# Fitting a nanobody to the strands of a PDZ domain

How does a binder grip a surface where greasy side chains lie among arginines, acids and exposed backbone? It has to cover the hydrophobic groups without leaving their polar neighbours cut off from water and short of partners. That is the problem at this site on a PDZ domain-containing protein from Acidipila sp. EB88.

The target sequence, which may be a single domain of the protein: MAEFFGVHTRGGLLVTVVNAGSPAANAGLAAGDVIVRASNRPVNSRSALAHAIRIGKGDAIPLAVLRDHREFILTLLPEKRKKF

The starting nanobody (VHH): QVQLVESGGGLVQAGGSLRLSCAASGYTFSIDWMGWYRQAPGKERELVAGIDFGLDITYYADSVKGRFTISRDNAKNTVYLQMNSLKPEDTAVYYCAAQDPYYRFSLYWGQGTQVTVSS

Predicted complex (target, then binder):
């Protein structure tokens, strides 16, 4: 199930829809945001973001996001962490 | 506004340690994230370590995991970066960053502190 829908652009991954109650919504991602990096990795597609999430093995990931031409950080929790 | 002052940089031999400090002052009560970036000459600035104040979750770049530790003083908006087992490739200007999503939705930056690791 997709957390959000996005469109590839030259500047990054443009977020078009964020599903309510999703990890993306909980992180504060909003339609119109452009994701430019995840864990210092450039992202411009959903597959690039998915790859960064997979490498992180479910750990929290800092997303670098452009909103209103300003860069800031949102913390994405992509899945439940294992309790120990 | 928010002002960030870094300290603790310097010259150190490979294998050595440094502790960086970043004090945030001014209108700081809504800061929700602070972190350390670094930039070596000719390279892009990279996020080294960060801490999300609301979630109390830390992040580390792969290149520094196990060697660097970010921490904060709960009574102040101050973060520290303990850098152990330093390598020449850690040489860079280290920048403190903070963000406040309620007053200005962007990162605030310090002026940077030089860290030089010699072999």
């Amino acid at each position: 199930m997709a957390e959000f829908f996005g469109v590839h652009t030259r500047g990054g991954l443009l977020v078009t829809v964020v599903n309510a109650g999703s990890p993306a919504a909980n992180a504060g991602l909003a339609a119109g945001d452009v994701i430019v990096r995840a864990s210092n990795r450039p992202v411009n597609s959903r597959s690039a973001l998915a790859h960064a999430i997979r490498i992180g093995k479910g750990d929290a990931i800092p997303l670098a996001v452009l909103r209103d031409h300003r860069e800031f950080i949102l913390t994405l929790l992509p899945e439940k962490r294992k309790k120990f | 506004q928010v002002q960030l002052v870094e300290s603790g940089g310097g010259l150190v031999q490979a294998g050595g340690s440094l502790r960086l400090s970043c004090a945030a002052s001014g209108y700081t009560f809504s800061i929700d994230w602070m972190g350390w970036y670094r930039q070596a000459p000719g390279k892009e600035r990279e996020l080294v370590a960060g801490i999300d104040f609301g979630l109390d979750i830390t992040y580390y770049a792969d290149s520094v995991k196990g060697r660097f530790t970010i921490s904060r003083d709960n009574a102040k908006n101050t973060v520290y970066l303990q850098m152990n087992s330093l390598k020449p490739e850690d040489t860079a200007v280290y920048y403190c960053a903070a963000q406040d999503p309620y007053y200005r939705f962007s990162l605030y930056w310090g002026q940077g502190t030089q860290v030089t690791v010699s072999s």

Structures and effects on binding are all computed by a model, not measured. Residues are numbered sequentially along each chain, not by an antibody scheme. Each round makes several substitutions in the parent, the best design so far, so their individual effects can only be inferred. Target residues are always labelled as such, and all others belong to the nanobody.

## CDR2 and CDR3 along the target's strands

How is binding affected by I57M/Y59M? Negatively, the prediction says. In CDR2, I57 rests on target A60, while Y59 covers target S39 and P62. M57 keeps its contact and also reaches target L77, whereas M59 stays on target P62 but trades target S39 for A60. A flexible chain may cover this patch less well than a flat ring, and a new hydrogen bond from S106 to target R70 does not make up the difference.

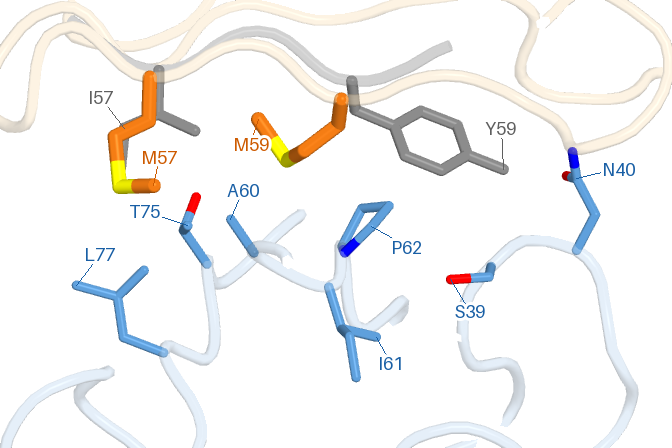
Y59M and I57M near target S39, A60, P62 and L77, with old side chains in gray, new ones in orange and target residues in blue. Here and below, any dashes link polar atoms that lie close in one sampled model; the text counts only contacts that most of the models share.

Up, down, or flat: binding after I57L/F105V? Far down, as modelled. In the parent, I57 meets target A60, and F105 in CDR3 lies against target R67 and F72. The variant cannot be placed reliably, so its contacts offer no explanation. Valine's shorter reach or leucine's different branching could be responsible.

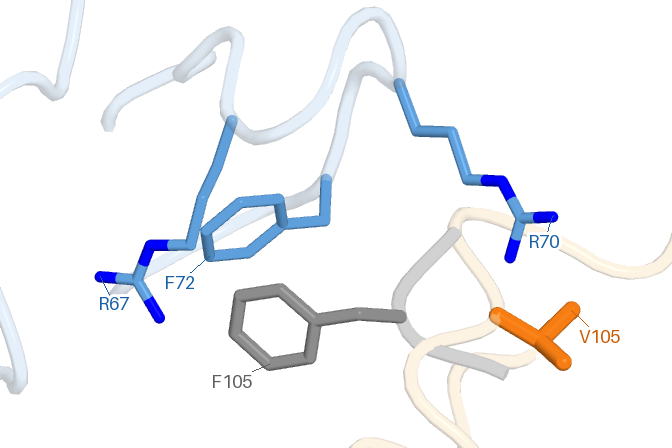
F105V with target R67, R70 and F72.

How does L55I/I57V/L107H change binding? It erodes predicted binding. I55 keeps the leucine's contacts with target T75 and L77, while V57 shifts from target A60 to L77. L107 pairs its backbone with that of target E71 and leans on target F72. H107 still hydrogen-bonds to that backbone but leaves the ring, so lost hydrophobic contact may be part of the cost.

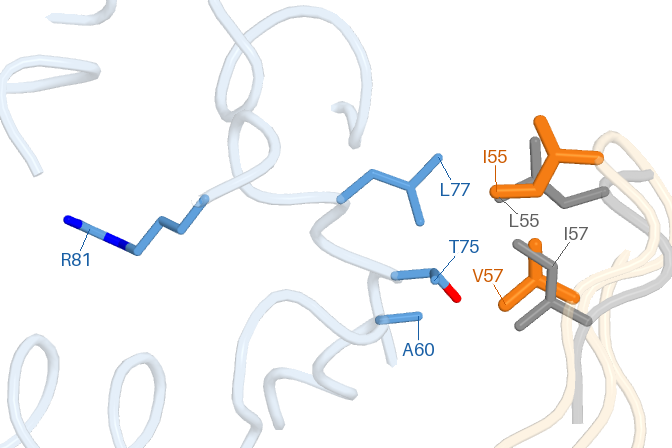
L55I and I57V with target A60, T75, L77 and R81.

Does L55T/S106Y/L107E improve complementarity with the target? No, computed binding worsens sharply. The parent sets L55 against target T75 and L77, S106 against target R70, and L107 against target F72. No dependable arrangement emerges for the variant. Making both leucines polar plausibly weakens their packing, and E107 would bring a negative charge close to target E71.

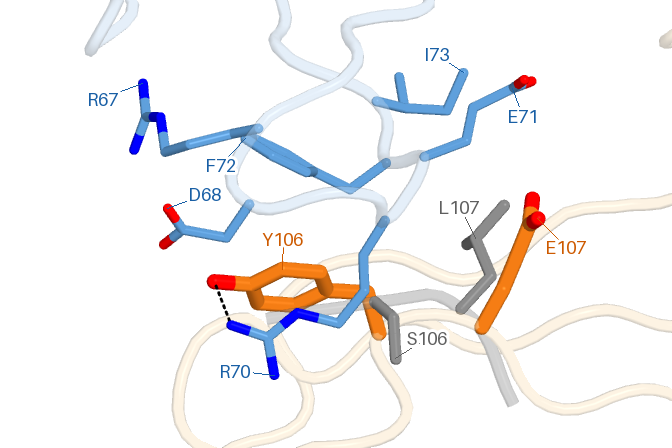
S106Y and L107E with target R67, R70, E71 and F72.

How is binding affected by D52Y/R104K/L107F? Very negatively, in the model. D52 in CDR2 normally hydrogen-bonds to target T75, R104 lies along target R70, and L107 sits at target E71 and F72. The variant's position is too uncertain to show what replaces these contacts. Lysine preserves the charge at 104, so the bulky new rings are perhaps the likelier trouble.

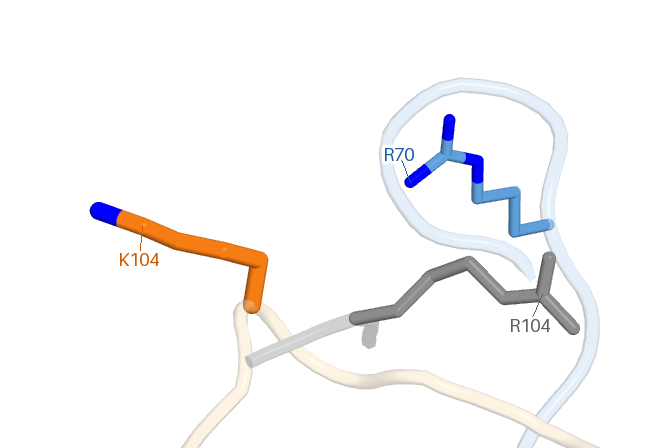
R104K beside target R70, with the variant laid onto the parent's pose.

Is binding up, down, or flat after Q99V/F105Y? Predicted binding is steeply down. Q99 in CDR3 both touches target I73 and hydrogen-bonds to its backbone, a bond that valine's side chain cannot make. Tyrosine adds a hydroxyl where F105 meets target R67 and F72. Either change could disturb the fit, but there is no trustworthy model of the complex to consult.

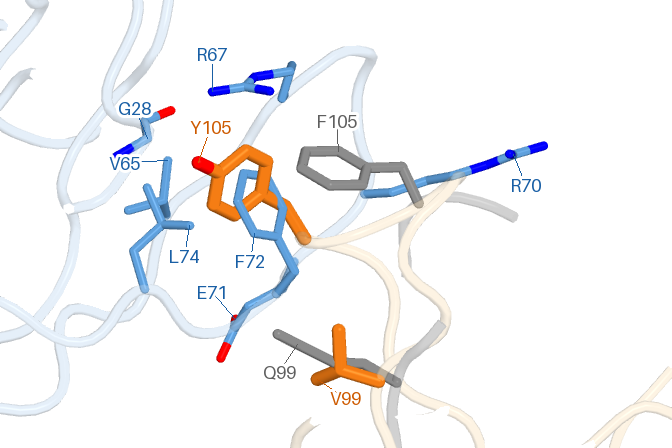
F105Y and Q99V near target R67, R70, E71 and F72, with the variant laid onto the parent's pose.

Briefly, what does M34S/Y102R/F105P do to binding? It boosts predicted binding, and this variant replaces the starting design as parent. Neither position 34 in CDR1 nor 102 in CDR3 touches the target steadily, before or after. P105 keeps the phenylalanine's contact with target F72 but lets go of target R67, and Q99 now reaches target F72 too. Proline restricts the backbone and may hold CDR3 in a suitable shape, though the other substitutions could be helping indirectly.

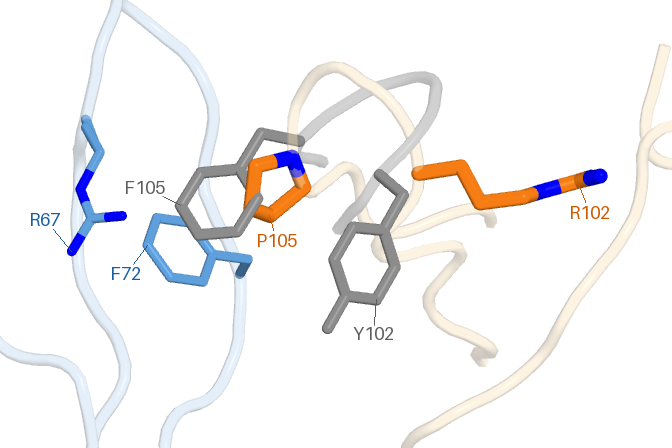
F105P and Y102R with target R67 and F72.

## Around target P62, T75 and the E71 backbone

Does Y59R/L107M make the surfaces more complementary? No, modelled binding becomes much worse. In the parent, Y59 covers target S39 and P62, and L107 nestles against target E71 and F72. The variant finds no convincing placement. Both new side chains are long and flexible, and arginine also puts a charge on an uncharged patch, which may make them poor replacements.

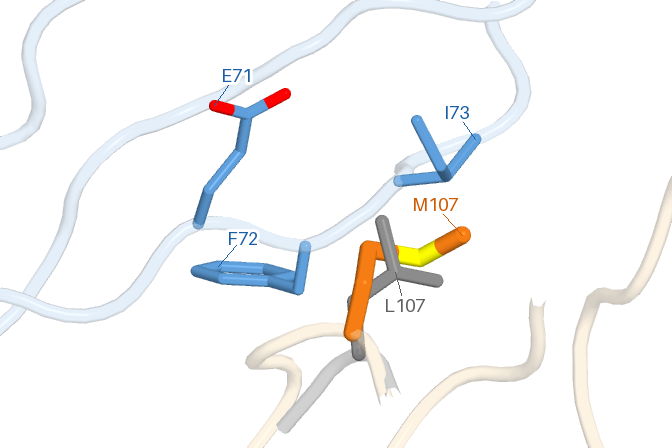
L107M near target E71, F72 and I73, with the variant laid onto the parent's pose.

How does binding respond to S34M/L55I/S106T? Very negatively, by prediction. The restored M34 still has no steady target contact. Where L55 lies on target T75 and L77, I55 only grazes the threonine, which D52 now presses against and Y59 hydrogen-bonds to after leaving target S39. T106 turns the serine's faint contact with target R70 into a hydrogen bond, but Q99 loses target F72 and L107 loses its backbone bond to target E71. These scattered shifts suggest a less favorable seating overall, with no single clear cause.

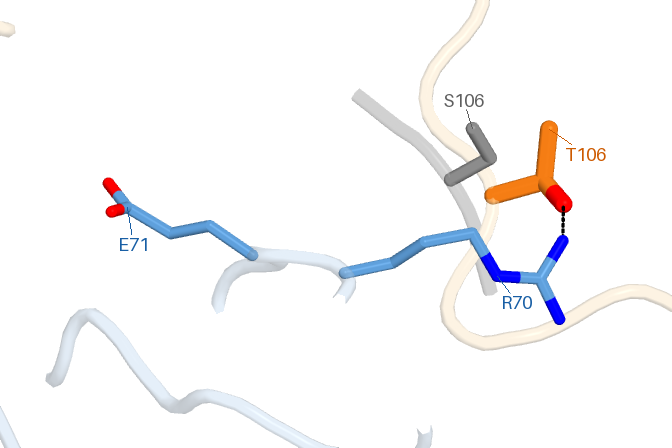
S106T with target R70 and E71.

Up, down, or flat: where does D52N/P105L leave binding? Far down, in the calculation. The parent's D52 hydrogen-bonds to target T75, and its P105 sits on target F72. Asparagine keeps the aspartate's size but removes its charge, while leucine frees the backbone that proline restrained. Either could matter, and the variant's contacts are too uncertain to settle which.

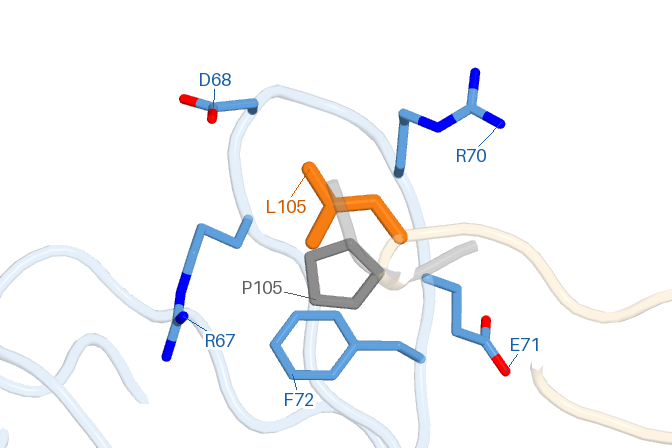
P105L with target R67, D68, R70, E71 and F72.

In short, how does Q99L/R104F change binding? It severely erodes expected binding. Q99 lies against target F72 and I73 and bonds to the latter's backbone, whereas R104 only brushes target D68 and R70. No reliable complex is obtained. As with valine earlier, an aliphatic side chain at 99 cannot supply that hydrogen bond, which is a plausible common cause.

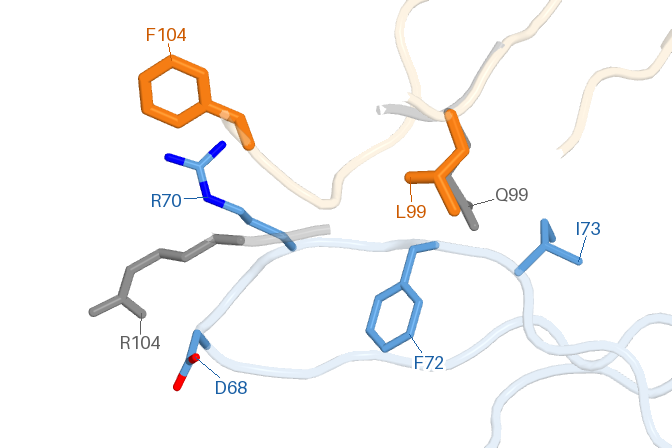
Q99L and R104F near target D68, R70, F72 and I73, with the variant laid onto the parent's pose.

## CDR2 and the target's S39 loop

Does D52S/Y59F improve the fit at the interface? No, predicted binding worsens greatly. The shorter S52 makes only glancing contact with target T75, where aspartate forms a hydrogen bond. F59, lacking the tyrosine hydroxyl, leaves target S39 and lies over target A60, I61 and P62. The added hydrophobic contact apparently cannot offset what is lost at the polar residues.

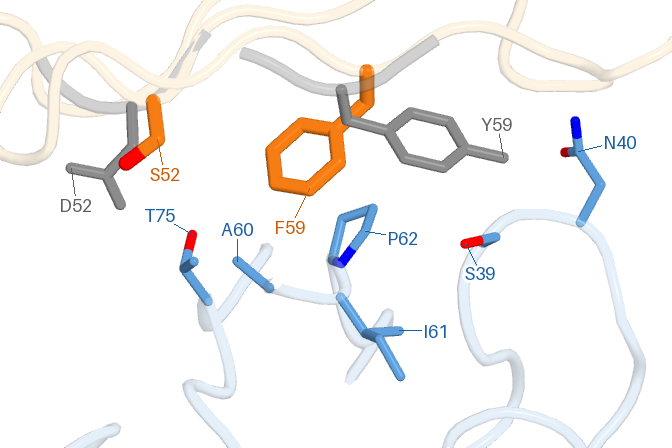
Y59F and D52S with target S39, A60, I61, P62 and T75.

How is binding affected by I57V/Y59W? Positively, according to the model, and both substitutions pass into the parent. W59 retains the tyrosine's contacts with target S39 and P62, extends to target N40, and hydrogen-bonds to target S39. The smaller V57 loosens its hold on target A60 and just skims target T75. Meanwhile D52 settles against that threonine, and Q99 slips off target F72. Tryptophan seems the likelier contributor, since its broad ring and NH group suit a proline bordered by polar residues.

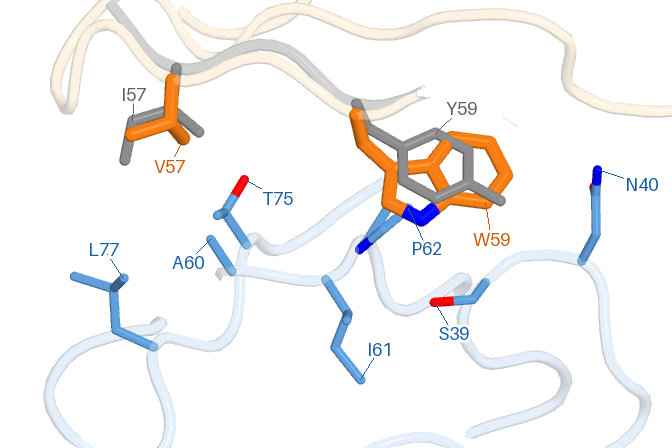
Y59W and I57V with target S39, N40, A60, P62 and T75.

## The target's R70 to I73 stretch and its surroundings

Does binding go up, go down, or stay flat with D52S/S106N/L107M? It is predicted to go far down. The nanobody adopts a different pose, in which S52 has lost the aspartate's bond to target T75 and only brushes target G32. N106 has no steady partner, whereas S106 touches target R70. M107 lands on target V17 and A31, in place of the leucine's contacts with target E71, F72 and I73. These new contacts probably reflect displacement of the whole binder more than any local preference.

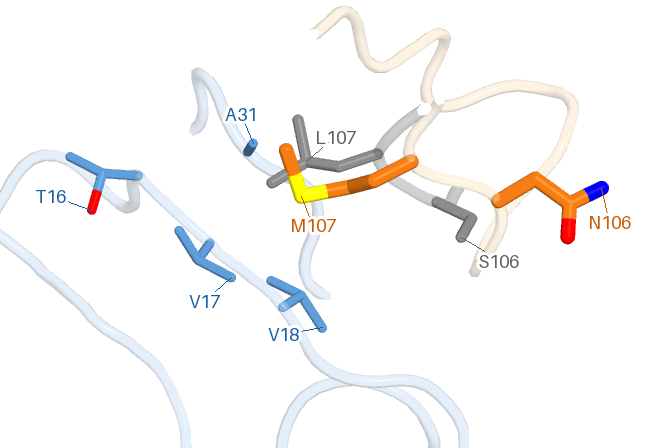
L107M and S106N near target T16, V17, V18 and A31, with the parent laid onto the new pose.

Put briefly, what does W33L/W59N do to binding? It erodes computed binding heavily. W33 in CDR1 covers target I73, and W59 spans target S39, N40 and P62. The variant cannot be positioned with confidence. Leucine stays hydrophobic and asparagine can still hydrogen-bond, but neither offers the wide, flat surface that these contacts may need.

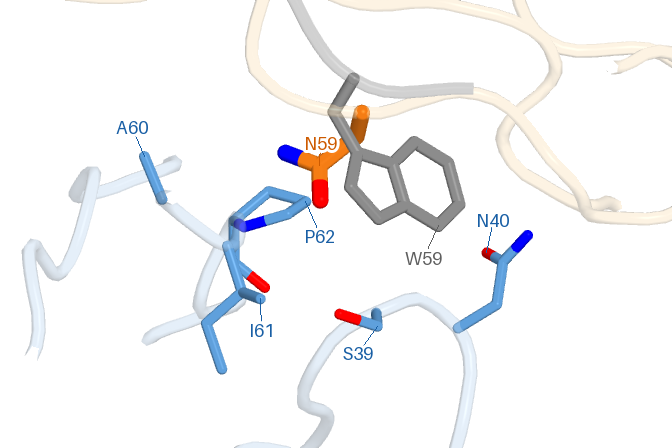
W59N near target S39, N40 and P62, with the variant laid onto the parent's pose.

Does R104L/S106T improve complementarity with the target? Yes, predicted binding improves, and the pair is kept. R104 holds its positive charge close to target R70, while L104 removes that likely repulsion and lies on target F72. T106 hydrogen-bonds to target R70, which the serine simply touches. P105 gains target R67 and R70, and framework D62 forms a salt bridge with target R41, although L107 gives up target I73 and its backbone bond to target E71. Both S106T and a hydrophobic residue at 104 appear in earlier losing variants, so the benefit seems to depend on the exact side chains and their context.

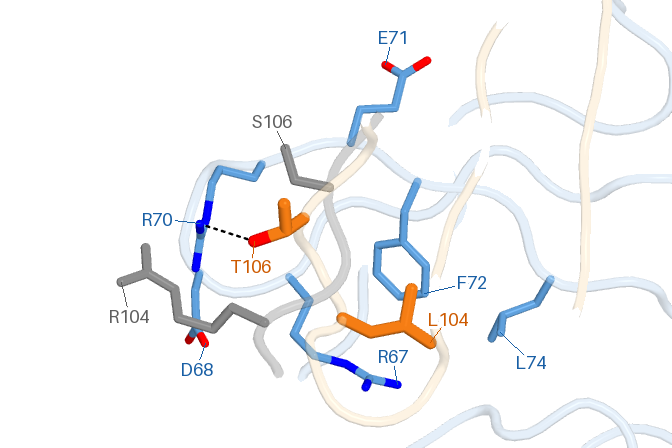
R104L and S106T with target R67, R70, E71 and F72.

## The interface as a whole

The best design overall carries M34S/I57V/Y59W/Y102R/R104L/F105P/S106T. Its predicted binding is far better than that of the starting nanobody, and its interface is modelled with confidence.

Its sequence: QVQLVESGGGLVQAGGSLRLSCAASGYTFSIDWSGWYRQAPGKERELVAGIDFGLDVTWYADSVKGRFTISRDNAKNTVYLQMNSLKPEDTAVYYCAAQDPRYLPTLYWGQGTQVTVSS

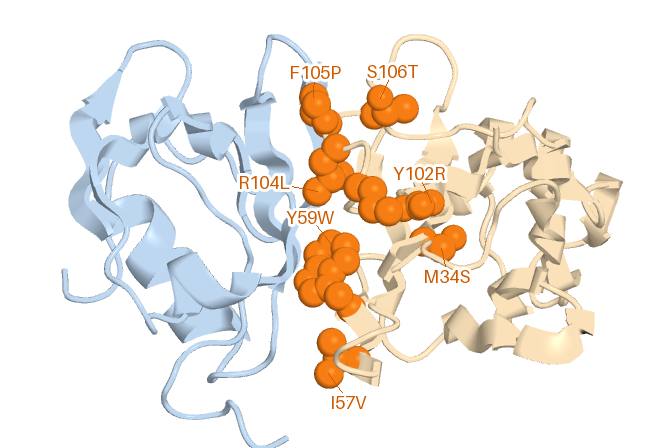
The whole final complex, with the target in pale blue, the nanobody in pale orange and side chains that differ from the start as orange spheres.

So what does this target want from a binder? In CDR2, the predictions favor a large aromatic that can hydrogen-bond at 59, facing target S39, N40 and P62. They also favor aspartate at 52 for target T75, leucine at 55 for target T75 and L77, and a branched hydrophobic residue at 57 for target A60. The framework takes part too, with L47 meeting target N40 and P62, and D62 pairing with target R41.

Around target I73, the favored residues are tryptophan at 33 for cover and glutamine at 99 for a hydrogen bond to the backbone. Further along CDR3, they are leucine at 104 and proline at 105 against target F72, with threonine at 106 bonding to target R70.

The predictions argue against shrinking the tryptophans, making 99 aliphatic, or keeping a positive charge beside target R70. Every variant that replaces D52, L55 or L107 also fares worse, even though L107's backbone bond is absent from the best design. Since no substitution is tested alone, these preferences are best read as applying to combinations.